# Variants of a minibinder against a bacterial oxidoreductase

Target, a bacterial oxidoreductase: MPNIIKQGQVRPDDWNLLRQDENGQLPETAAGGNVIVPLSDWLERRAFWRSHAARVGVWLGPDDEPARLLADLPELELIAVDFPAFTDGRGYSHARLLRERYGYRGELRAIGDVWQDLLHSMAQVGFDAFAIKDGKTLESSLDGFNTFSENYQATVLNPLPLFRRRVTSP

Starting minibinder: SALEELVRIMEEAGAEEALEAVAEALRRLGDEDAVKKLVEIFKNIESLENRREVTRIVAEQLGERLRALQ

Predicted starting complex, target first:
Amino acid sequence: MPNIIKQGQVRPDDWNLLRQDENGQLPETAAGGNVIVPLSDWLERRAFWRSHAARVGVWLGPDDEPARLLADLPELELIAVDFPAFTDGRGYSHARLLRERYGYRGELRAIGDVWQDLLHSMAQVGFDAFAIKDGKTLESSLDGFNTFSENYQATVLNPLPLFRRRVTSP
Amino acid sequence: SALEELVRIMEEAGAEEALEAVAEALRRLGDEDAVKKLVEIFKNIESLENRREVTRIVAEQLGERLRALQ
């Protein structure tokens, strides 16, 4: 099972992220499981997912409008926001809208090209769960994880138990 | 009750005209617990202007769903 970072801790990820293929089709393997489906499929097939998934979440691409989910917010325990590239800033705007303007208080998950070094910035706009790709830290390329671990806000993550408290002395 | 709290929040925001549509849609869609959840969401919206806007959009979306069921 892949891992997720929540509340400053690495935990098993119980959710299956479904992405449409080249033909616009979703994988059929998630019936009966916890699935995160794209906005467009959710809007067309709410009744199907309510009936066939154990739990359902929705993910938003950069061009998706969070306002499309307003009537669904009471039932959505998880909304994910996709970052096709770590430099794409549109997902930050989505998170801000959901938290600050629309009052969403369920899990708000960053997915896609999510780097550990960016977690502080993402937490500041309201993300509280992060699907980190293996090996995607600045530690291997730039200046390492410990900078973000020491500076994390108490509001989203607890840095002390996070990743065995990776403390370094430069 | 949760409905009474929703009415109070909506009246404070000046969006009480949307309240009946939202409550009726929630009753007909069979999601009575959604009223409680909607109240909690609205409490997390600090601006009364935003509460009014969000309520009108929610009422529109729920109305569209009710018409699709007919």
């Amino acid at each position: 099972m892949p891992n997720i970072i929540k509340q400053g801790q690495v935990r098993p990820d119980d959710w299956n992220l479904l992405r449409q293929d080249e033909n616009g089709q979703l994988p059929e393997t998630a019936a009966g499981g916890n699935v995160i489906v794209p906005l467009s499929d959710w809007l067309e097939r709410r009744a199907f997912w309510r009936s066939h998934a154990a739990r359902v979440g929705v993910w938003l691409g950069p061009d998706d409008e969070p306002a499309r989910l307003l009537a669904d917010l009471p039932e959505l325990e998880l909304i994910a926001v996709d970052f096709p590239a770590f430099t794409d800033g549109r997902g930050y705007s989505h998170a801000r809208l959901l938290r600050e303007r629309y009052g969403y208080r369920g899990e708000l998950r960053a997915i896609g090209d999510v780097w550990q070094d960016l977690l502080h910035s993402m937490a500041q706009v309201g993300f509280d769960a992060f699907a980190i790709k293996d090996g995607k830290t600045l530690e291997s390329s730039l200046d390492g994880f410990n900078t973000f671990s020491e500076n994390y806000q108490a509001t989203v993550l607890n840095p002390l138990p996070l990743f065995r408290r990776r403390v370094t002395s430069p | 009750s949760a409905l009474e709290e929703l009415v109070r929040i909506m009246e404070e925001a000046g969006a009480e005209e949307a309240l009946e549509a939202v409550a009726e849609a929630l009753r007909r869609l069979g999601d009575e617990d959604a009223v409680k959840k909607l109240v909690e969401i609205f409490k997390n919206i600090e601006s009364l202007e935003n509460r009014r806007e969000v309520t009108r959009i929610v009422a529109e979306q729920l109305g569209e769903r009710l018409r699709a069921l007919q």

All structures and outcomes described here were predicted by computer, and none was tested experimentally.

## Binder helices 3 and 4

The first mutant changed Glu53 to Pro in binder helix 4. The starting design had no reliable placement on the target, so no contacts could be assigned to Glu53. The mutant was predicted to bind more weakly, and the starting design remained the parent. Its placement was also uncertain, leaving no contacts to explain the result, although proline lacks a backbone NH and may have disturbed the helix.

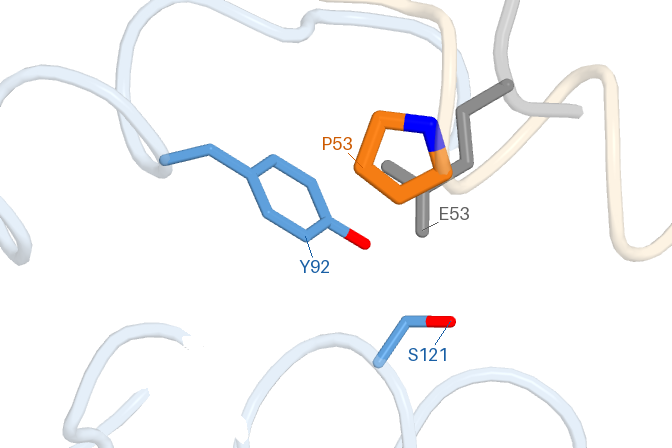
Glu53 to Pro, with the old binder laid onto the new pose, showing the old side chain in gray, the new one in orange, and target Tyr92 and Ser121 in blue. The close-ups each come from a single predicted structure, whose polar contacts are dashed; the text goes by what most predictions agree on, which may be fewer bonds.

In helix 3, the next change was Leu38 to Tyr, again at a residue with no assignable contacts. This mutant was predicted to bind much more tightly and became the parent. The binder now had a defined position, with Tyr38 lying against target Ala71 and Pro74 and hydrogen bonding to the Ala71 backbone. The ring probably reached across these small nonpolar residues better than the shorter leucine could.

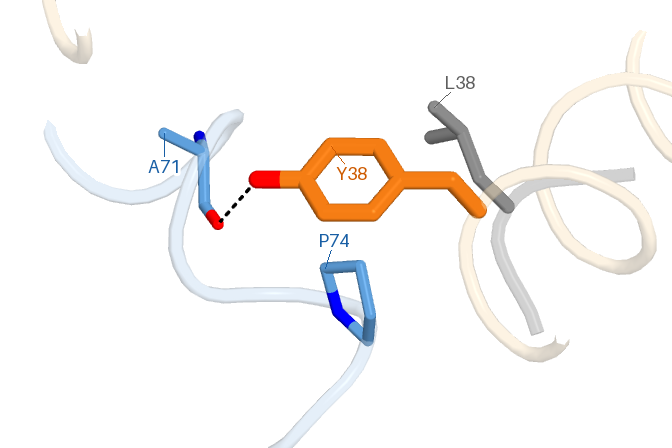
Leu38 to Tyr, with target Ala71 and Pro74.

Val58 to Met and Gln61 to Met were made together in helix 4. Val58 had rested on target Leu70 and Ala71, while Gln61 had touched Ala71 and hydrogen bonded to the backbone of Ala67 and Ala71. The pair was predicted to impair binding severely and was dropped. The binder could no longer be placed with confidence. Methionine cannot replace the hydrogen bonds of an amide, which was a plausible cause, but neither change was tested alone.

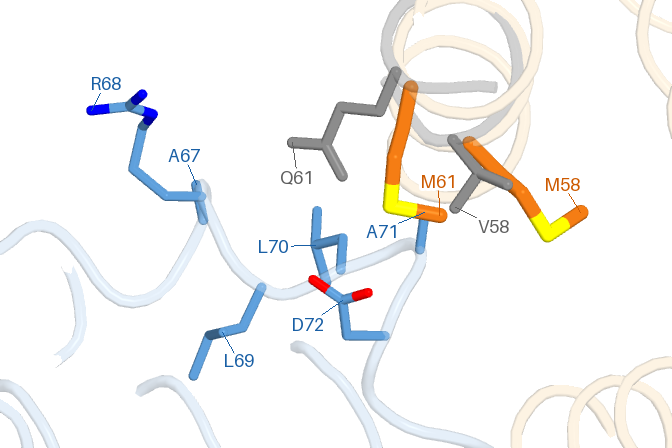
Val58 to Met and Gln61 to Met, laid onto the parent's pose, with target residues Ala67 through Asp72.

## Around target Gly103 and Leu70

Asn44 to Gln lengthened a helix 3 side chain that had touched target Gly103 and Arg105 and hydrogen bonded to the Gly103 backbone. Much weaker binding was predicted, so Asn44 stayed. Gln44 still touched both loop residues, but its hydrogen bond went to Arg105, and binder Ile41 gained a contact with target Leu73. The extra methylene probably carried the amide past the Gly103 backbone, a loss the new contacts did not appear to repay.

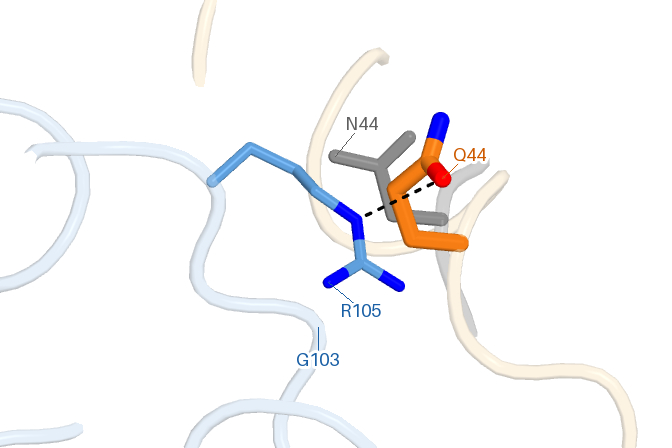
Asn44 to Gln, with target Gly103 and Arg105.

Ile57 to Leu altered a helix 4 residue that had leaned on target Leu70. The mutant was predicted to bind more weakly than the parent and was set aside. Leu57 met the same target residue, so the contacts did not explain the difference. The branching of isoleucine may simply have fitted that surface better.

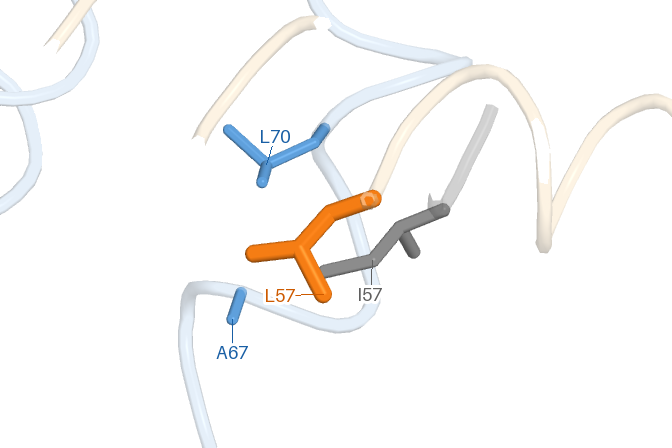
Ile57 to Leu, with target Ala67 and Leu70.

Another mutant combined Asn44 to Trp with Ile57 to Thr, replacing both the amide bonded to target Gly103 and the side chain against target Leu70. Together they were predicted to impair binding greatly, and neither was kept. No dependable pose emerged. Tryptophan may have been too bulky for the loop, or threonine too small and polar for Leu70, but their effects could not be separated.

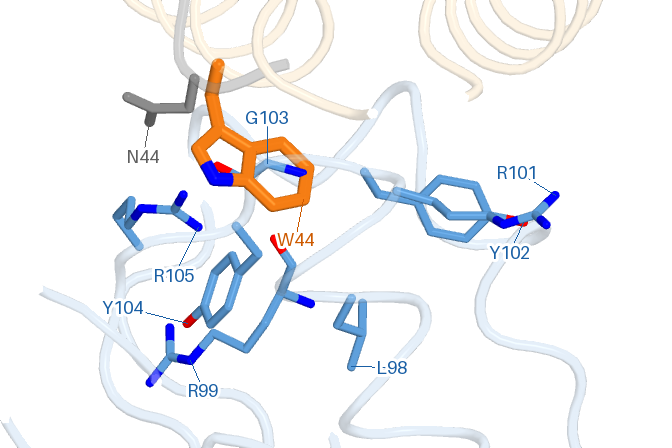
Asn44 to Trp, laid onto the parent's pose, with target residues including Tyr102, Gly103 and Arg105.

## Along target Leu70 to Pro74

Leu62 to Glu put a charge on a helix 4 position that had touched target Ala71. This mutant was predicted to bind more weakly, and the parent was retained. Glu62 found no lasting partner. Elsewhere, binder Lys37 gained a salt bridge with target Glu75, and binder Glu40 and Ile41 reached target Pro74 and Leu70, respectively. However, binder Tyr38 lost its hydrogen bond to Ala71 and its contact with Pro74, and binder Val58 came away from Leu70. The interface seemed to have shifted into a poorer arrangement despite the new salt bridge.

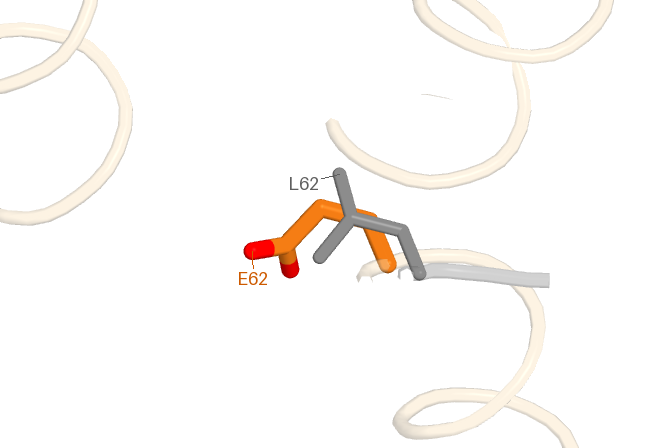
Leu62 to Glu, with the old binder laid onto the new pose and no target residue near enough to draw.

Lys37 to Arg kept the positive charge of a helix 3 residue that had lain against target Pro74. The change was predicted to impair binding and was not carried forward. Arg37 still touched Pro74 and even added a hydrogen bond to its backbone, so the contacts offered no clear reason for the decline.

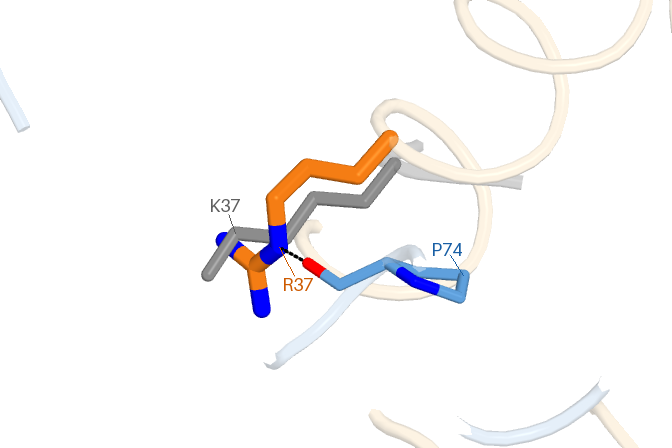
Lys37 to Arg, with target Pro74.

Ser1 to Gly was paired with Val54 to Ala. Ser1, at the binder's N terminus, had made no consistent contact, whereas Val54 in helix 4 had touched target Leu70 and Tyr102. The double mutant was predicted to bind more tightly and became the parent. Gly1 remained free of the target, and Ala54 only grazed Leu70. A smaller side chain at position 54 may have let the helix settle more comfortably, and alanine favors helices more than valine does, but the gain could not be assigned to either change.

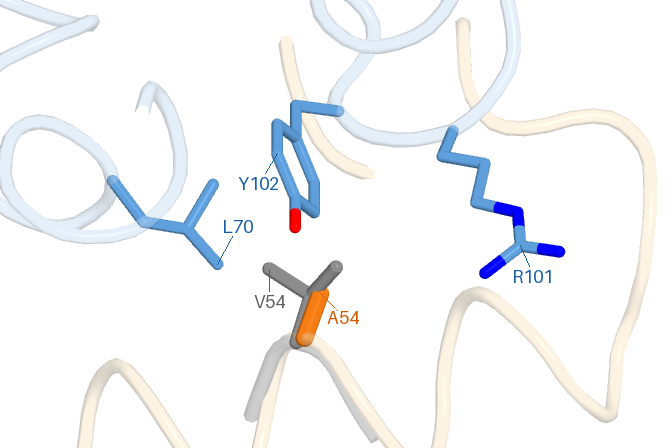
Val54 to Ala, with target Leu70, Arg101 and Tyr102.

Lys37 to Leu removed the charge from the binder side chain beside target Pro74. The mutant was predicted to bind far more weakly than the new parent and was discarded. The binder took a different pose, in which Leu37 touched target Gly89. Since arginine had also fallen short, charge alone seemed insufficient here, and the slender, flexible shape of lysine may have mattered too.

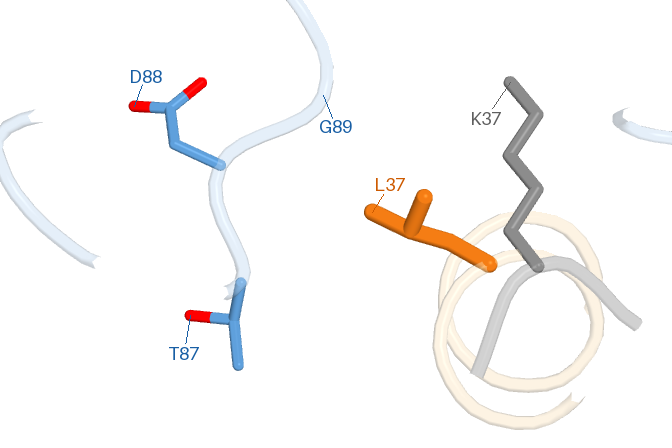
Lys37 to Leu, with the old binder laid onto the new pose, beside target Thr87, Asp88 and Gly89.

## Polar contacts at target Gly103 and Asp72

Lys36 to Glu and Asn44 to Gly came together in helix 3. Lys36 had had no regular partner on the target, while Asn44 had held its hydrogen bond to target Gly103 and touched Arg105. Predicted binding was weaker, and both changes were left behind. Glu36 likewise had no partner, and Gly44 only brushed Arg105. Loss of the Gly103 bond would fit the other replacements of Asn44, although the charge reversal at position 36 could also have contributed.

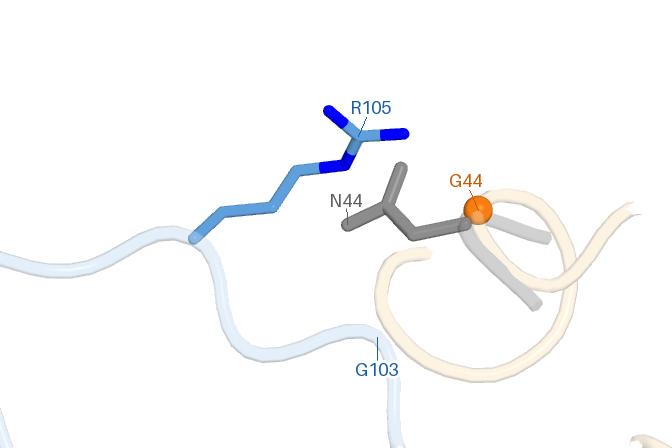
Asn44 to Gly, with target Gly103 and Arg105.

Arg65 to Val replaced a helix 4 residue in mixed surroundings: it had formed a salt bridge with target Asp72, but had also sat near the positive charges of target Arg46 and Arg50, touching the former. The change was predicted to impair binding sharply, so Arg65 was retained. The mutant had no well-defined position on the target. The salt bridge probably outweighed the nearby repulsion, and a short nonpolar valine could offer nothing in its place.

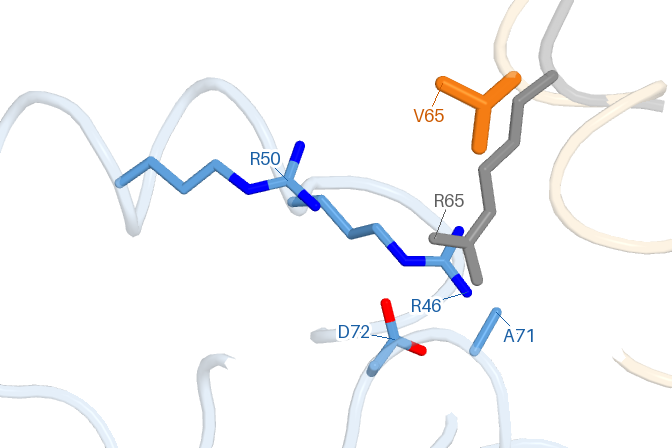
Arg65 to Val, with target Arg46, Arg50, Ala71 and Asp72.

## Side chains over target Ala71

Tyr38 to Ala removed the binder ring that had covered target Ala71 and Pro74, along with its hydrogen bond to the Ala71 backbone. This mutant was predicted to bind much more weakly and was not kept. As with leucine in the starting design, the binder's placement was unresolved. A methyl group was presumably too short to reach this surface.

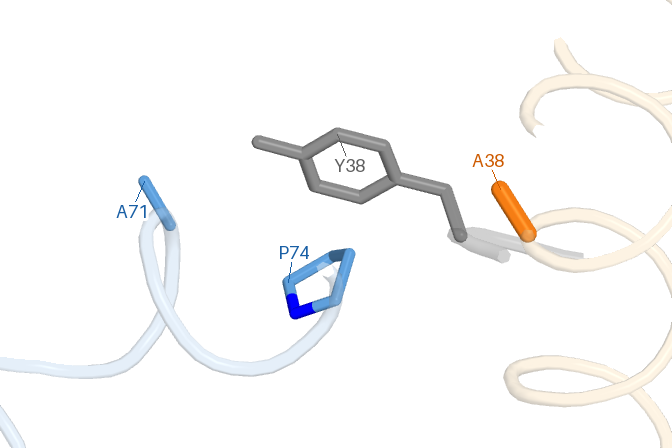
Tyr38 to Ala, laid onto the parent's pose, with target Ala71 and Pro74.

Val58 to Leu enlarged the helix 4 side chain that had rested on target Leu70 and Ala71. The change was predicted to improve binding, and this mutant became the parent. Leu58 kept both partners. Binder Lys37 gained a hydrogen bond to the backbone of target Pro74, and binder Gln61 gained one to that of target Leu70. Meanwhile, binder Leu62 and Arg65 stopped touching target Ala71 and Arg46, respectively. Leucine may have filled the space better and seated the helices more favorably for those bonds.

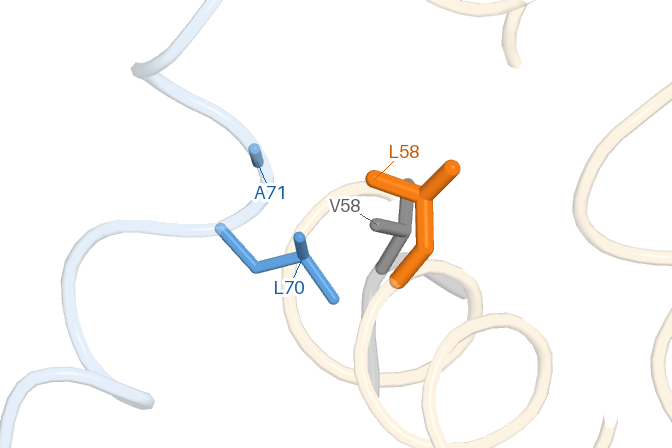
Val58 to Leu, with target Leu70 and Ala71.

Tyr38 to Met put a flexible chain in place of the ring that had contacted target Ala71 and Pro74. The mutant was predicted to bind about as tightly as the parent, which kept its tyrosine. Met38 touched only Pro74, and binder Lys37 and Asn44 lost their hydrogen bonds to the target backbone. Taken with the leucine and alanine variants, this suggested that reaching Pro74 mattered more than having a ring or a hydroxyl group, at least in this parent.

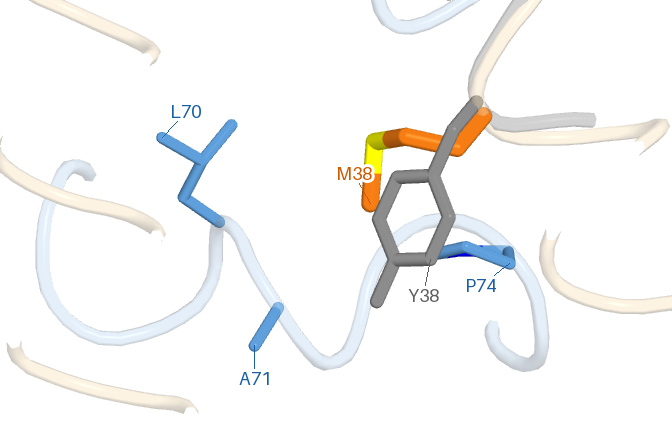
Tyr38 to Met, with target Leu70, Ala71 and Pro74.

Leu58 to Tyr introduced an aromatic ring where leucine had met target Leu70 and Ala71. Far weaker binding was predicted, and Leu58 stayed. The mutant could not be positioned reliably. Tyrosine was probably too large and rigid for a space that had accommodated valine and leucine.

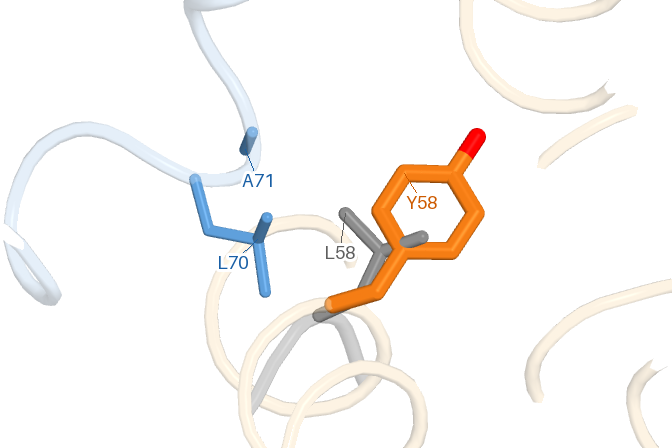
Leu58 to Tyr, laid onto the parent's pose, with target Leu70 and Ala71.

## The whole interface

The best design of the series carried Ser1 to Gly, Leu38 to Tyr, Val54 to Ala and Val58 to Leu. It was predicted to bind much more tightly than the starting design, with a confidently modelled interface.

Final minibinder: GALEELVRIMEEAGAEEALEAVAEALRRLGDEDAVKKYVEIFKNIESLENRREATRILAEQLGERLRALQ

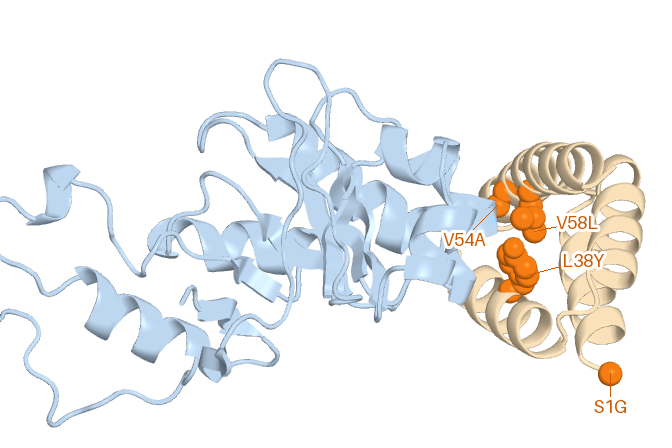
The final complex, with the target in pale blue, the binder in pale orange, and side chains that differ from the start as orange spheres.

The predictions favored a binder that covered the target's helical stretch from Leu70 to Pro74 with closely fitted, largely nonpolar side chains. On the binder, that meant a long residue at position 38 (tyrosine or methionine), isoleucine at 57 and leucine at 58. Alanine at 54 was favored in combination with Gly1. Binder Ile41 also touched target Leu73, Pro74 and Gly103, and binder Ile45 and Asn50 met target Arg101, but these positions were never varied.

Around that patch, the predictions favored polar side chains of matching length: binder Asn44 for the backbone of target Gly103, Lys37 beside target Pro74, and Arg65 for target Asp72. Binder Gln61 supplied further bonds to the target backbone, though its contribution was not isolated. The predictions argued against short side chains at binder positions 38 and 65, tyrosine at 58, a longer amide at 44, arginine or leucine at 37, glutamate at 62, and proline at 53 within helix 4.